A histidine on a loop of the target, a PHP domain-containing protein from Candidatus Omnitrophus magneticus, is the landmark of this site, with an aspartate and a run of proline and leucine side chains close by. Our binder is a 67-residue miniprotein. Every structure and binding outcome here is a computed prediction, with nothing measured at the bench.

Target: MSFARLKGVEIVVAHGESPVEPVIKGTNRVAIEAGVDILAHPGHLLEEDAILARDRGVYLEITARSGHSATNAHVFSIAEKTHAKLVFNTDAHTPADLLTKESREKILNELRANEKQKIEIIKNAEEFLNKIAVARSRFL

Starting binder: MPRYRVRFAESDDRPAFDDGAEVPADVVDQLHIIRSRDGRHVVAVLREVDDDGTLVITRVATARSAR

Predicted complex (target, then binder):
């Protein structure tokens, strides 16, 4: 993938209903209906909202960010049932927040992801960028 | 675990970290959404390690919060 095609592109991230932040109930649904690109830390994600995310092309975050990661297992379980797309992201504030191979593998093992599921989640980040590049490259 | 120092490839954005900050050598080469100092998120893909052990972060897009 040519990363030069993404220059000037803006990715829209909504902050989901994580239990560790003061996020209003219903925010996941509203964000997905608004057509955001990524729904970060969706918390106690409803199955119906994950179906909508899948149908609208909204990606759901699996995070290594402390506190928000408490609901990763729920998000993973809902995505497994609904085929909603997952991406890893950390919303890094410090160098220690950056996703590493070690921390990614630890999270995937805690989720009991099989090899197919691990490969899919890892590939989704590149697929997401490629989708955005194709749809929005006329502005570069 | 070996560690690398970070260098941002572009000077126009306000990076989330100081130039030269240390990171683990096994930082994944994938999409990272990194919070900029001015509150905007910066999308980066870590591309390579220089001969001096510096990770070079290349910004490929901008992210924003949809609040």
């Amino acid at each position: 993938m040519s990363f030069a095609r993404l220059k000037g592109v803006e990715i829209v991230v909504a902050h989901g209903e994580s239990p560790v932040e003061p996020v209003i109930k219903g925010t996941n649904r509203v964000a997905i209906e608004a057509g955001v690109d990524i729904l970060a830390h969706p918390g106690h994600l409803l199955e119906e909202d994950a179906i909508l995310a899948r149908d609208r092309g909204v990606y759901l975050e699996i995070t290594a960010r402390s506190g928000h990661s408490a609901t990763n297992a729920h998000v993973f379980s809902i995505a497994e049932k609904t085929h909603a797309k997952l991406v890893f992201n950390t919303d890094a504030h410090t160098p220690a927040d950056l996703l590493t191979k070690e921390s990614r593998e630890k999270i995937l093992n805690e989720l009991r992801a099989n090899e197919k599921q691990k490969i899919e989640i890892i590939k989704n980040a590149e697929e997401f960028l490629n989708k955005i590049a194709v749809a929005r490259s006329r502005f570069l | 675990m070996p560690r690398y120092r970070v260098r941002f490839a572009e000077s126009d954005d306000r990076p989330a970290f100081d130039d030269g900050a240390e990171v683990p050598a096994d930082v994944v080469d994938q999409l990272h959404i990194i919070r900029s100092r001015d509150g905007r998120h910066v999308v980066a893909v870590l591309r390579e390690v220089d001969d001096d052990g510096t990770l070079v972060i290349t910004r490929v897009a901008t992210a924003r919060s949809a609040r």

At the outset, binder strand 3 lies against the target loop carrying H93, and strand 5 pairs with target V9 through V13. Each candidate mutates the parent, meaning the best design so far, and replaces it only if predicted to bind better.

What do you predict M1->S + A16->I + I33->V does to target engagement?

Result: Probably much weaker engagement. In the parent, strand 3 residue I33 rests against target N89 and hydrogen-bonds to the A92 backbone, while the other two positions only graze the target. The candidate cannot be placed reliably, so the cause stays open.

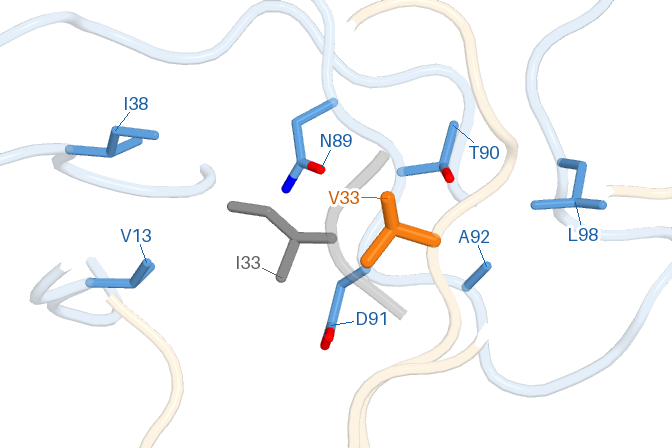
I33->V overlaid on the parent's pose, with the old side chain gray, the new one orange, and target residues including N89 and A92 blue. Throughout, dashed lines are the polar contacts of just the one model drawn; a bond that most other predictions lack is treated as absent in the text.

Is A21->L + V27->W + H41->N likely to harm binding?

Result: Yes, likely harmful. The parent's A21 and V27 touch target P95 and L98, and its H41 hydrogen-bonds to target D91. Larger side chains might crowd that loop, but there is no dependable pose to check.

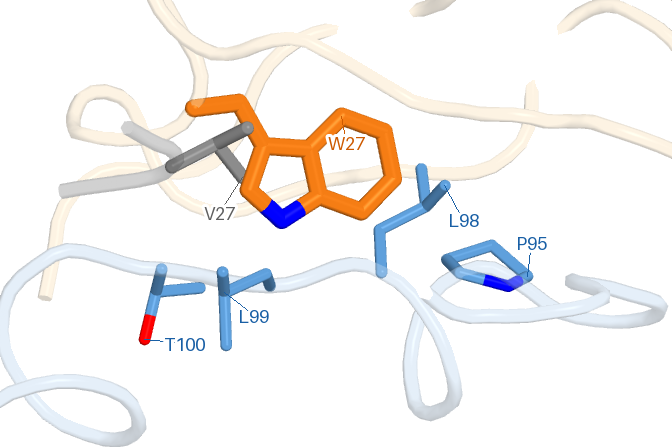
V27->W beside target P95, L98, L99 and T100.

Does V28->I + L31->F + I34->V bind more tightly than the parent?

Result: No, about as tightly, by prediction. Binder F31 keeps the leucine's contacts with target F128 and L129 and adds I38, V87 and A125. Binder I28 keeps the same partners, while V34 trades target L98 for A92. Broader contact brings no clear benefit, and the parent stays.

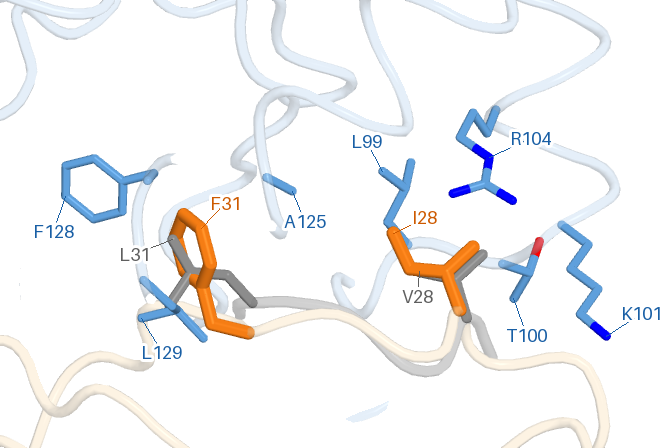
V28->I + L31->F with target L99, R104, F128 and L129.

Would I34->K + A63->I + R64->Y be a step backward?

Result: Yes, predicted binding worsens. Tyrosine cannot reproduce binder R64's salt bridge to target E10, and lysine brings charge where binder I34 met target L98. Either could matter, though the new pose is too uncertain to tell.

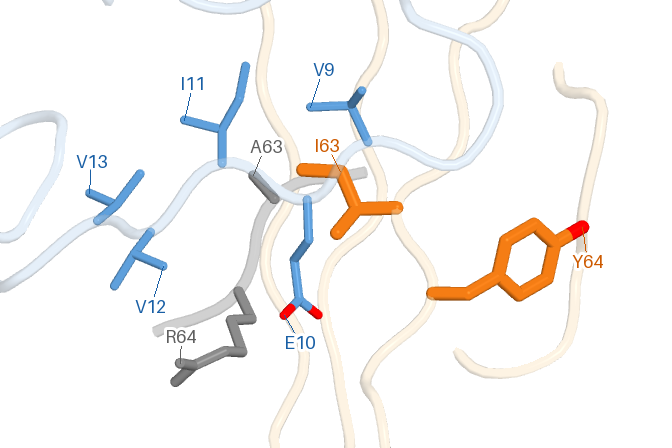
A63->I + R64->Y overlaid on the parent's pose, along target V9 through V13.

Up, down or flat: how does H32->Q + H41->R + T62->R affect binding?

Result: Up, in the prediction, and all three mutations carry forward. On strand 3, Q32 still lies against target L98 and L99 and adds a hydrogen bond to the L99 backbone. On strand 4, R41 forms a salt bridge with target D91. Binder R62 preserves the strand pairing. The new polar contacts plausibly help, though neither is tested alone.

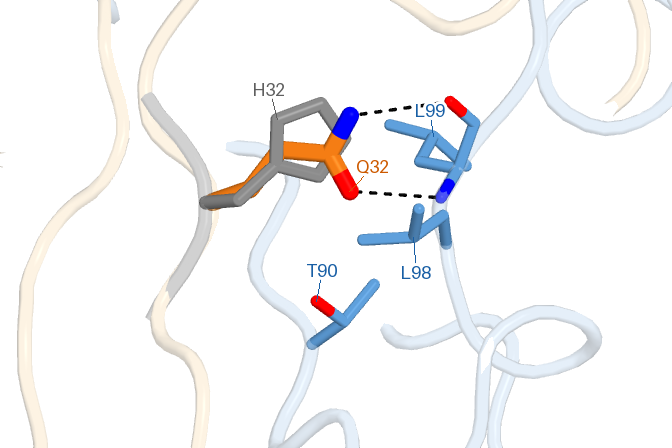
H32->Q beside target T90, L98 and L99.

So if I introduce S11->P + A16->L + V60->L, does binding go down?

Result: Yes, it is predicted to drop. On strand 5, V60 touched target F3 and L6 and bonded to the K7 backbone; L60 meets target L129 instead. The two loop mutations make little or no target contact, although proline could alter the binder's own shape.

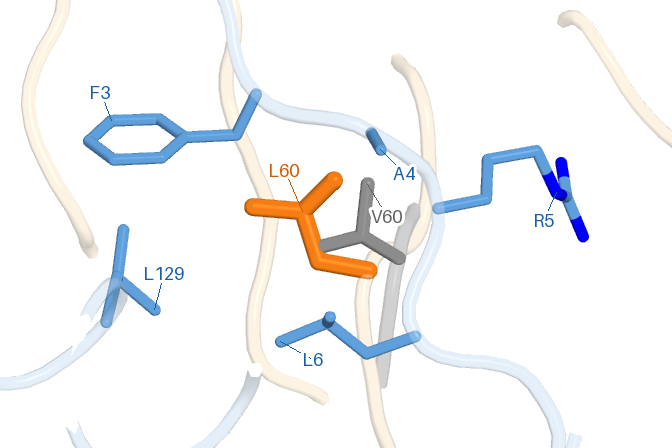
V60->L with target F3, L6 and L129.

What should D19->E + A21->D + V27->A do to engagement?

Result: Probably weaken it. Binder positions 21 and 27 still touch target P95 and L98, and position 19 remains uninvolved. A carboxylate against nonpolar proline may be costly, but the contacts offer no clear explanation.

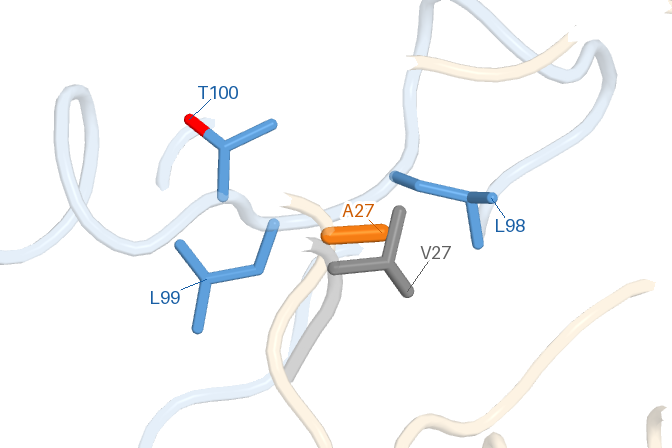
V27->A near target L98, L99 and T100.

Is V45->E + L46->M + R64->G likely to hurt?

Result: Yes, binding likely suffers. Binder G64 retains the backbone pairing but gives up the salt bridge to target E10 and the packing against E10 and V12. Binder E45 loses target F3, and binder V28 lets go of target L99. M46's new contact with target L98 apparently cannot compensate.

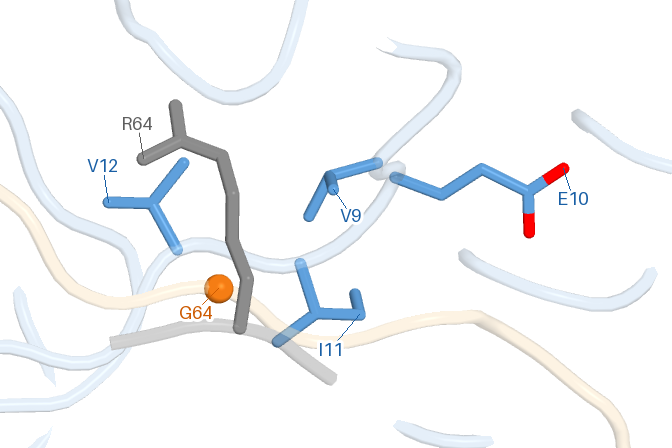
R64->G opposite target V9, E10, I11 and V12.

Does A16->L + D29->G + V60->L hold the target more tightly than the parent does?

Result: No, less tightly, as modelled. Binder L16 now rests on target H93, and G29 has no lasting contact. Binder L60 leaves target F3, L6 and K7 for a backbone hydrogen bond to R136, while binder V28 loses target L99 and T100. The losses may outweigh the gains.

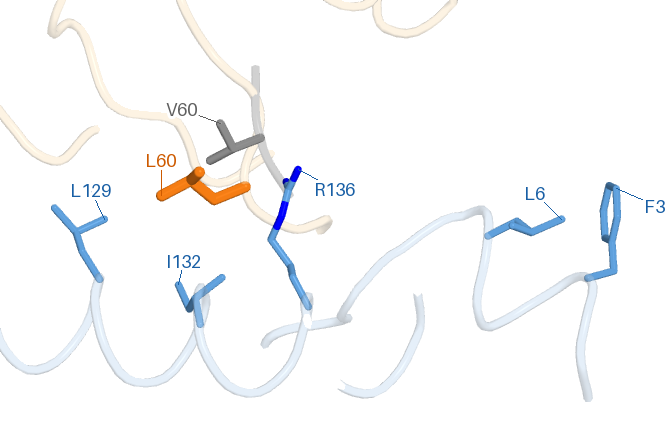
V60->L amid target F3, L6, I132 and R136.

Would V27->A + V56->E + V60->L set this binder back?

Result: No, it is a predicted step forward, and becomes the parent. Binder L60 again bonds to target R136 and now also packs against it, while binder V43 gains target I132 and binder L31 gains target A125. Binder A27 only brushes the target, and E56 has no stable partner there. Closer packing on the target's helical surface may explain the gain. Both V27->A and V60->L appeared in losing candidates, so context evidently matters.

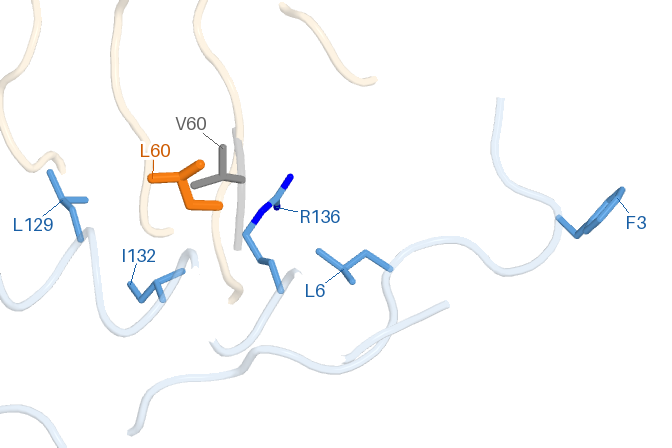
V60->L with target F3, L6, L129, I132 and R136.

Does D19->V + Q30->I + L46->V send binding up, down or nowhere?

Result: Far down, by prediction. The parent's loop residue Q30 lies against target L99 and T100 and hydrogen-bonds to R104, which an isoleucine side chain cannot do. The other positions had little contact, making Q30->I a suspect, but no trustworthy pose emerges.

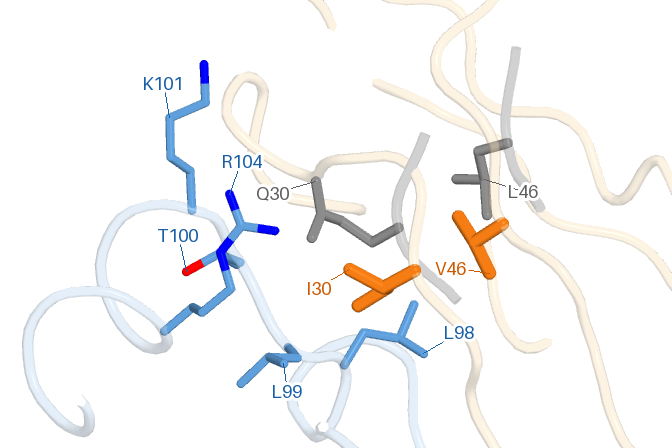
Q30->I + L46->V near target L98, L99, T100 and R104.

If I introduce R41->H + L60->V + R62->T, restoring three starting residues, does binding fall?

Result: Yes, computed binding drops. Binder H41 has a hydrogen bond to target D91 in place of the salt bridge. V60 packs against target I132 rather than R136, and T62 loses the bond to target K7's backbone. The longer side chains seem to reach useful partners, though their contributions cannot be separated.

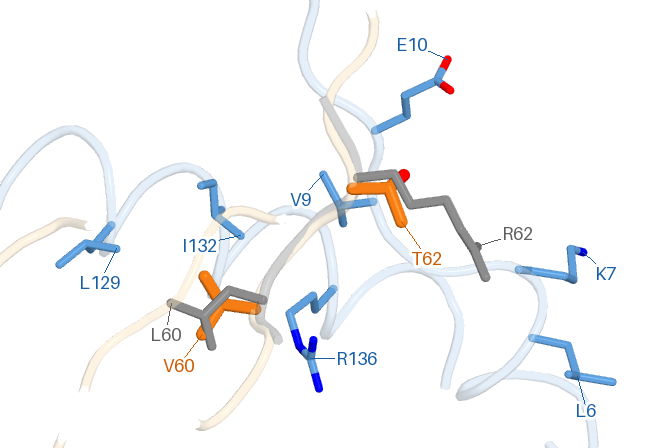
L60->V + R62->T with target K7, V9, I132 and R136.

What consequence for engagement do you expect from A27->L + Q30->M + L60->T?

Result: Probably far weaker engagement. The mutations remove the binder amide that bonded to target R104 and the leucine that leaned on target R136. With the complex too uncertain to read, blame cannot be assigned.

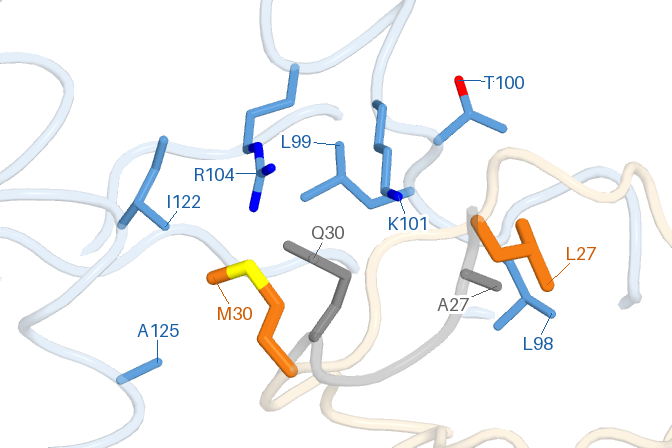
A27->L + Q30->M beside target L98 through K101 and R104.

Is Q30->M + L31->Y + R62->M likely to be harmful?

Result: Yes, it likely is. Binder M30 spreads over target L99 through K101 and R104, and Y31 adds a hydrogen bond to target F88's backbone. However, the methionines forfeit hydrogen bonds to target R104 and K7, and binder A61 loses target I132. These mixed changes single out no cause.

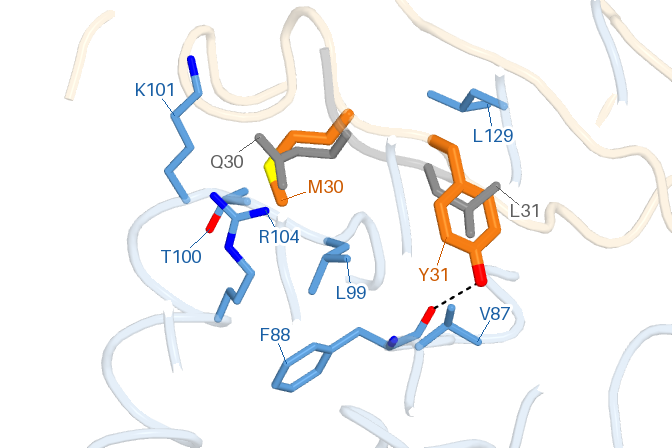
Q30->M + L31->Y with target F88, L99, R104 and L129.

Does R35->H + R41->Y + A66->T bind more tightly than its parent?

Result: No, less tightly in the prediction. Binder H35 engages both target D91 and H93, but Y41 merely skims D91, and T66 loses packing against target A14. Losing the D91 salt bridge again coincides with a decline, suggesting that this aspartate prefers a positive partner.

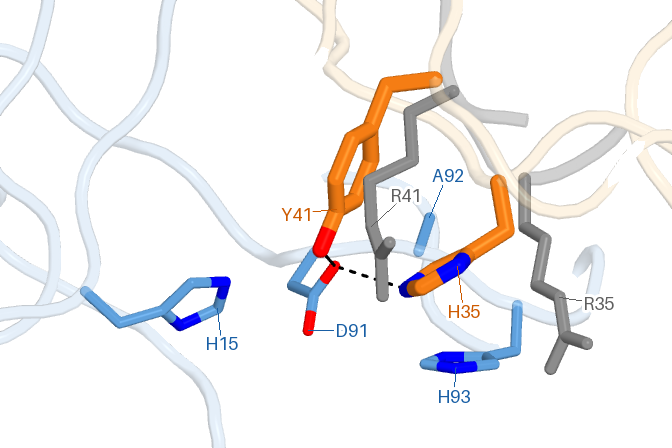
R35->H + R41->Y around target H15, D91, A92 and H93.

Would E10->W + A16->Y + R35->Q be a step backward for the binder?

Result: No, a modelled step forward, and all three are kept. Binder Y16 lies against target H93, which alanine scarcely reached, and neighbouring F17 regains that contact. Q35 hydrogen-bonds to target D91 as well as H93, while W10 makes no consistent target contact. Surrounding the histidine with aromatic rings and an amide is a plausible source of the gain.

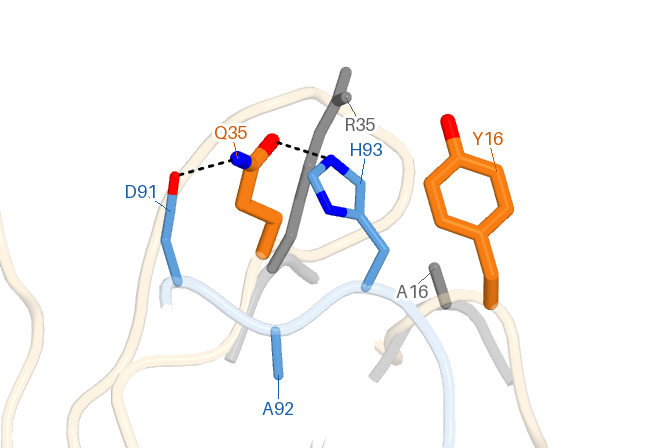
A16->Y + R35->Q around target D91, A92 and H93.

Up, down or flat for Y4->R + D29->G + Q30->M?

Result: Predicted binding goes up, giving a new parent. Binder M30 exchanges the hydrogen bond to target R104 for packing across L99, T100, K101 and R104. Binder G29 grazes target L129, and R4 has no regular target contact. Since Q30->M also appeared in losing candidates, perhaps the flexible glycine next door helps it settle.

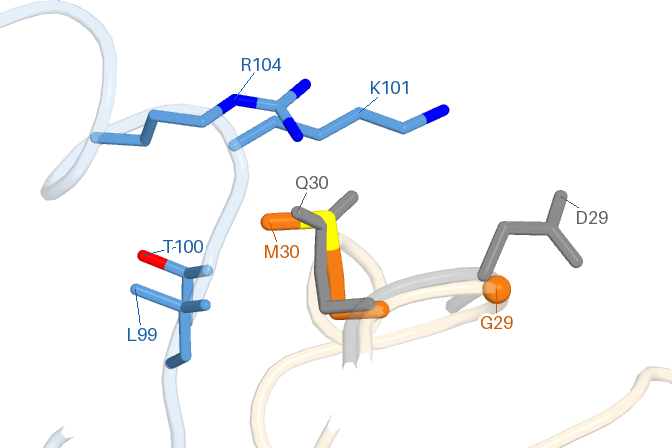
D29->G + Q30->M beside target L99, T100, K101 and R104.

So if I introduce Y16->A + M30->I + Q35->R, does binding go down?

Result: Yes, it is predicted to drop sharply. The binder loses the tyrosine ring and glutamine amide that met target H93, and flexible methionine gives way to a shorter, branched side chain. No credible pose shows which matters most.

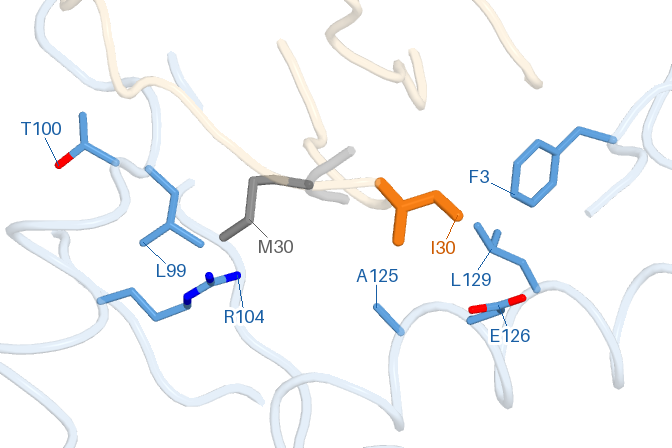
M30->I with target L99, T100, R104 and A125.

The best design overall is therefore the parent made by Y4->R + D29->G + Q30->M, predicted to bind far better than the start.

Final binder: MPRRRVRFAWSDDRPYFDDGAEVPADAVGMLQIIQSRDGRRVVAVLREVDDDGTLEITRLARARSAR

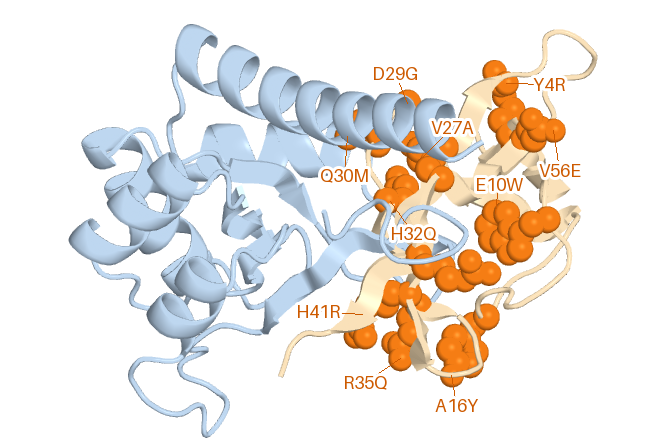
The whole final complex, with the target pale blue, the binder pale orange, and side chains that differ from the start as orange spheres.

What, then, does this target want? The predictions favor backbone pairing of binder positions 62, 64 and 66 with target V9, I11 and V13, and of strand 3 with target A92. They favor arginines at binder 41 and 64, facing target D91 and E10, and aromatic Y16 with polar Q35 around target H93. Binder Q32 supplies an amide to the target L99 backbone, while nonpolar L31, V43 and L60 cover target F128, L129, I132 and R136, and flexible M30 spans target L99 through K101 and R104.

Because the mutations come in groups, these preferences are inferences, and M30 and L60 accompany gains only in certain combinations. The predictions argue against giving up either salt bridge, against adding charge at nonpolar contacts such as binder 21, 34 and 45, and against isoleucine at binder 30, which accompanies a large decline both times it appears.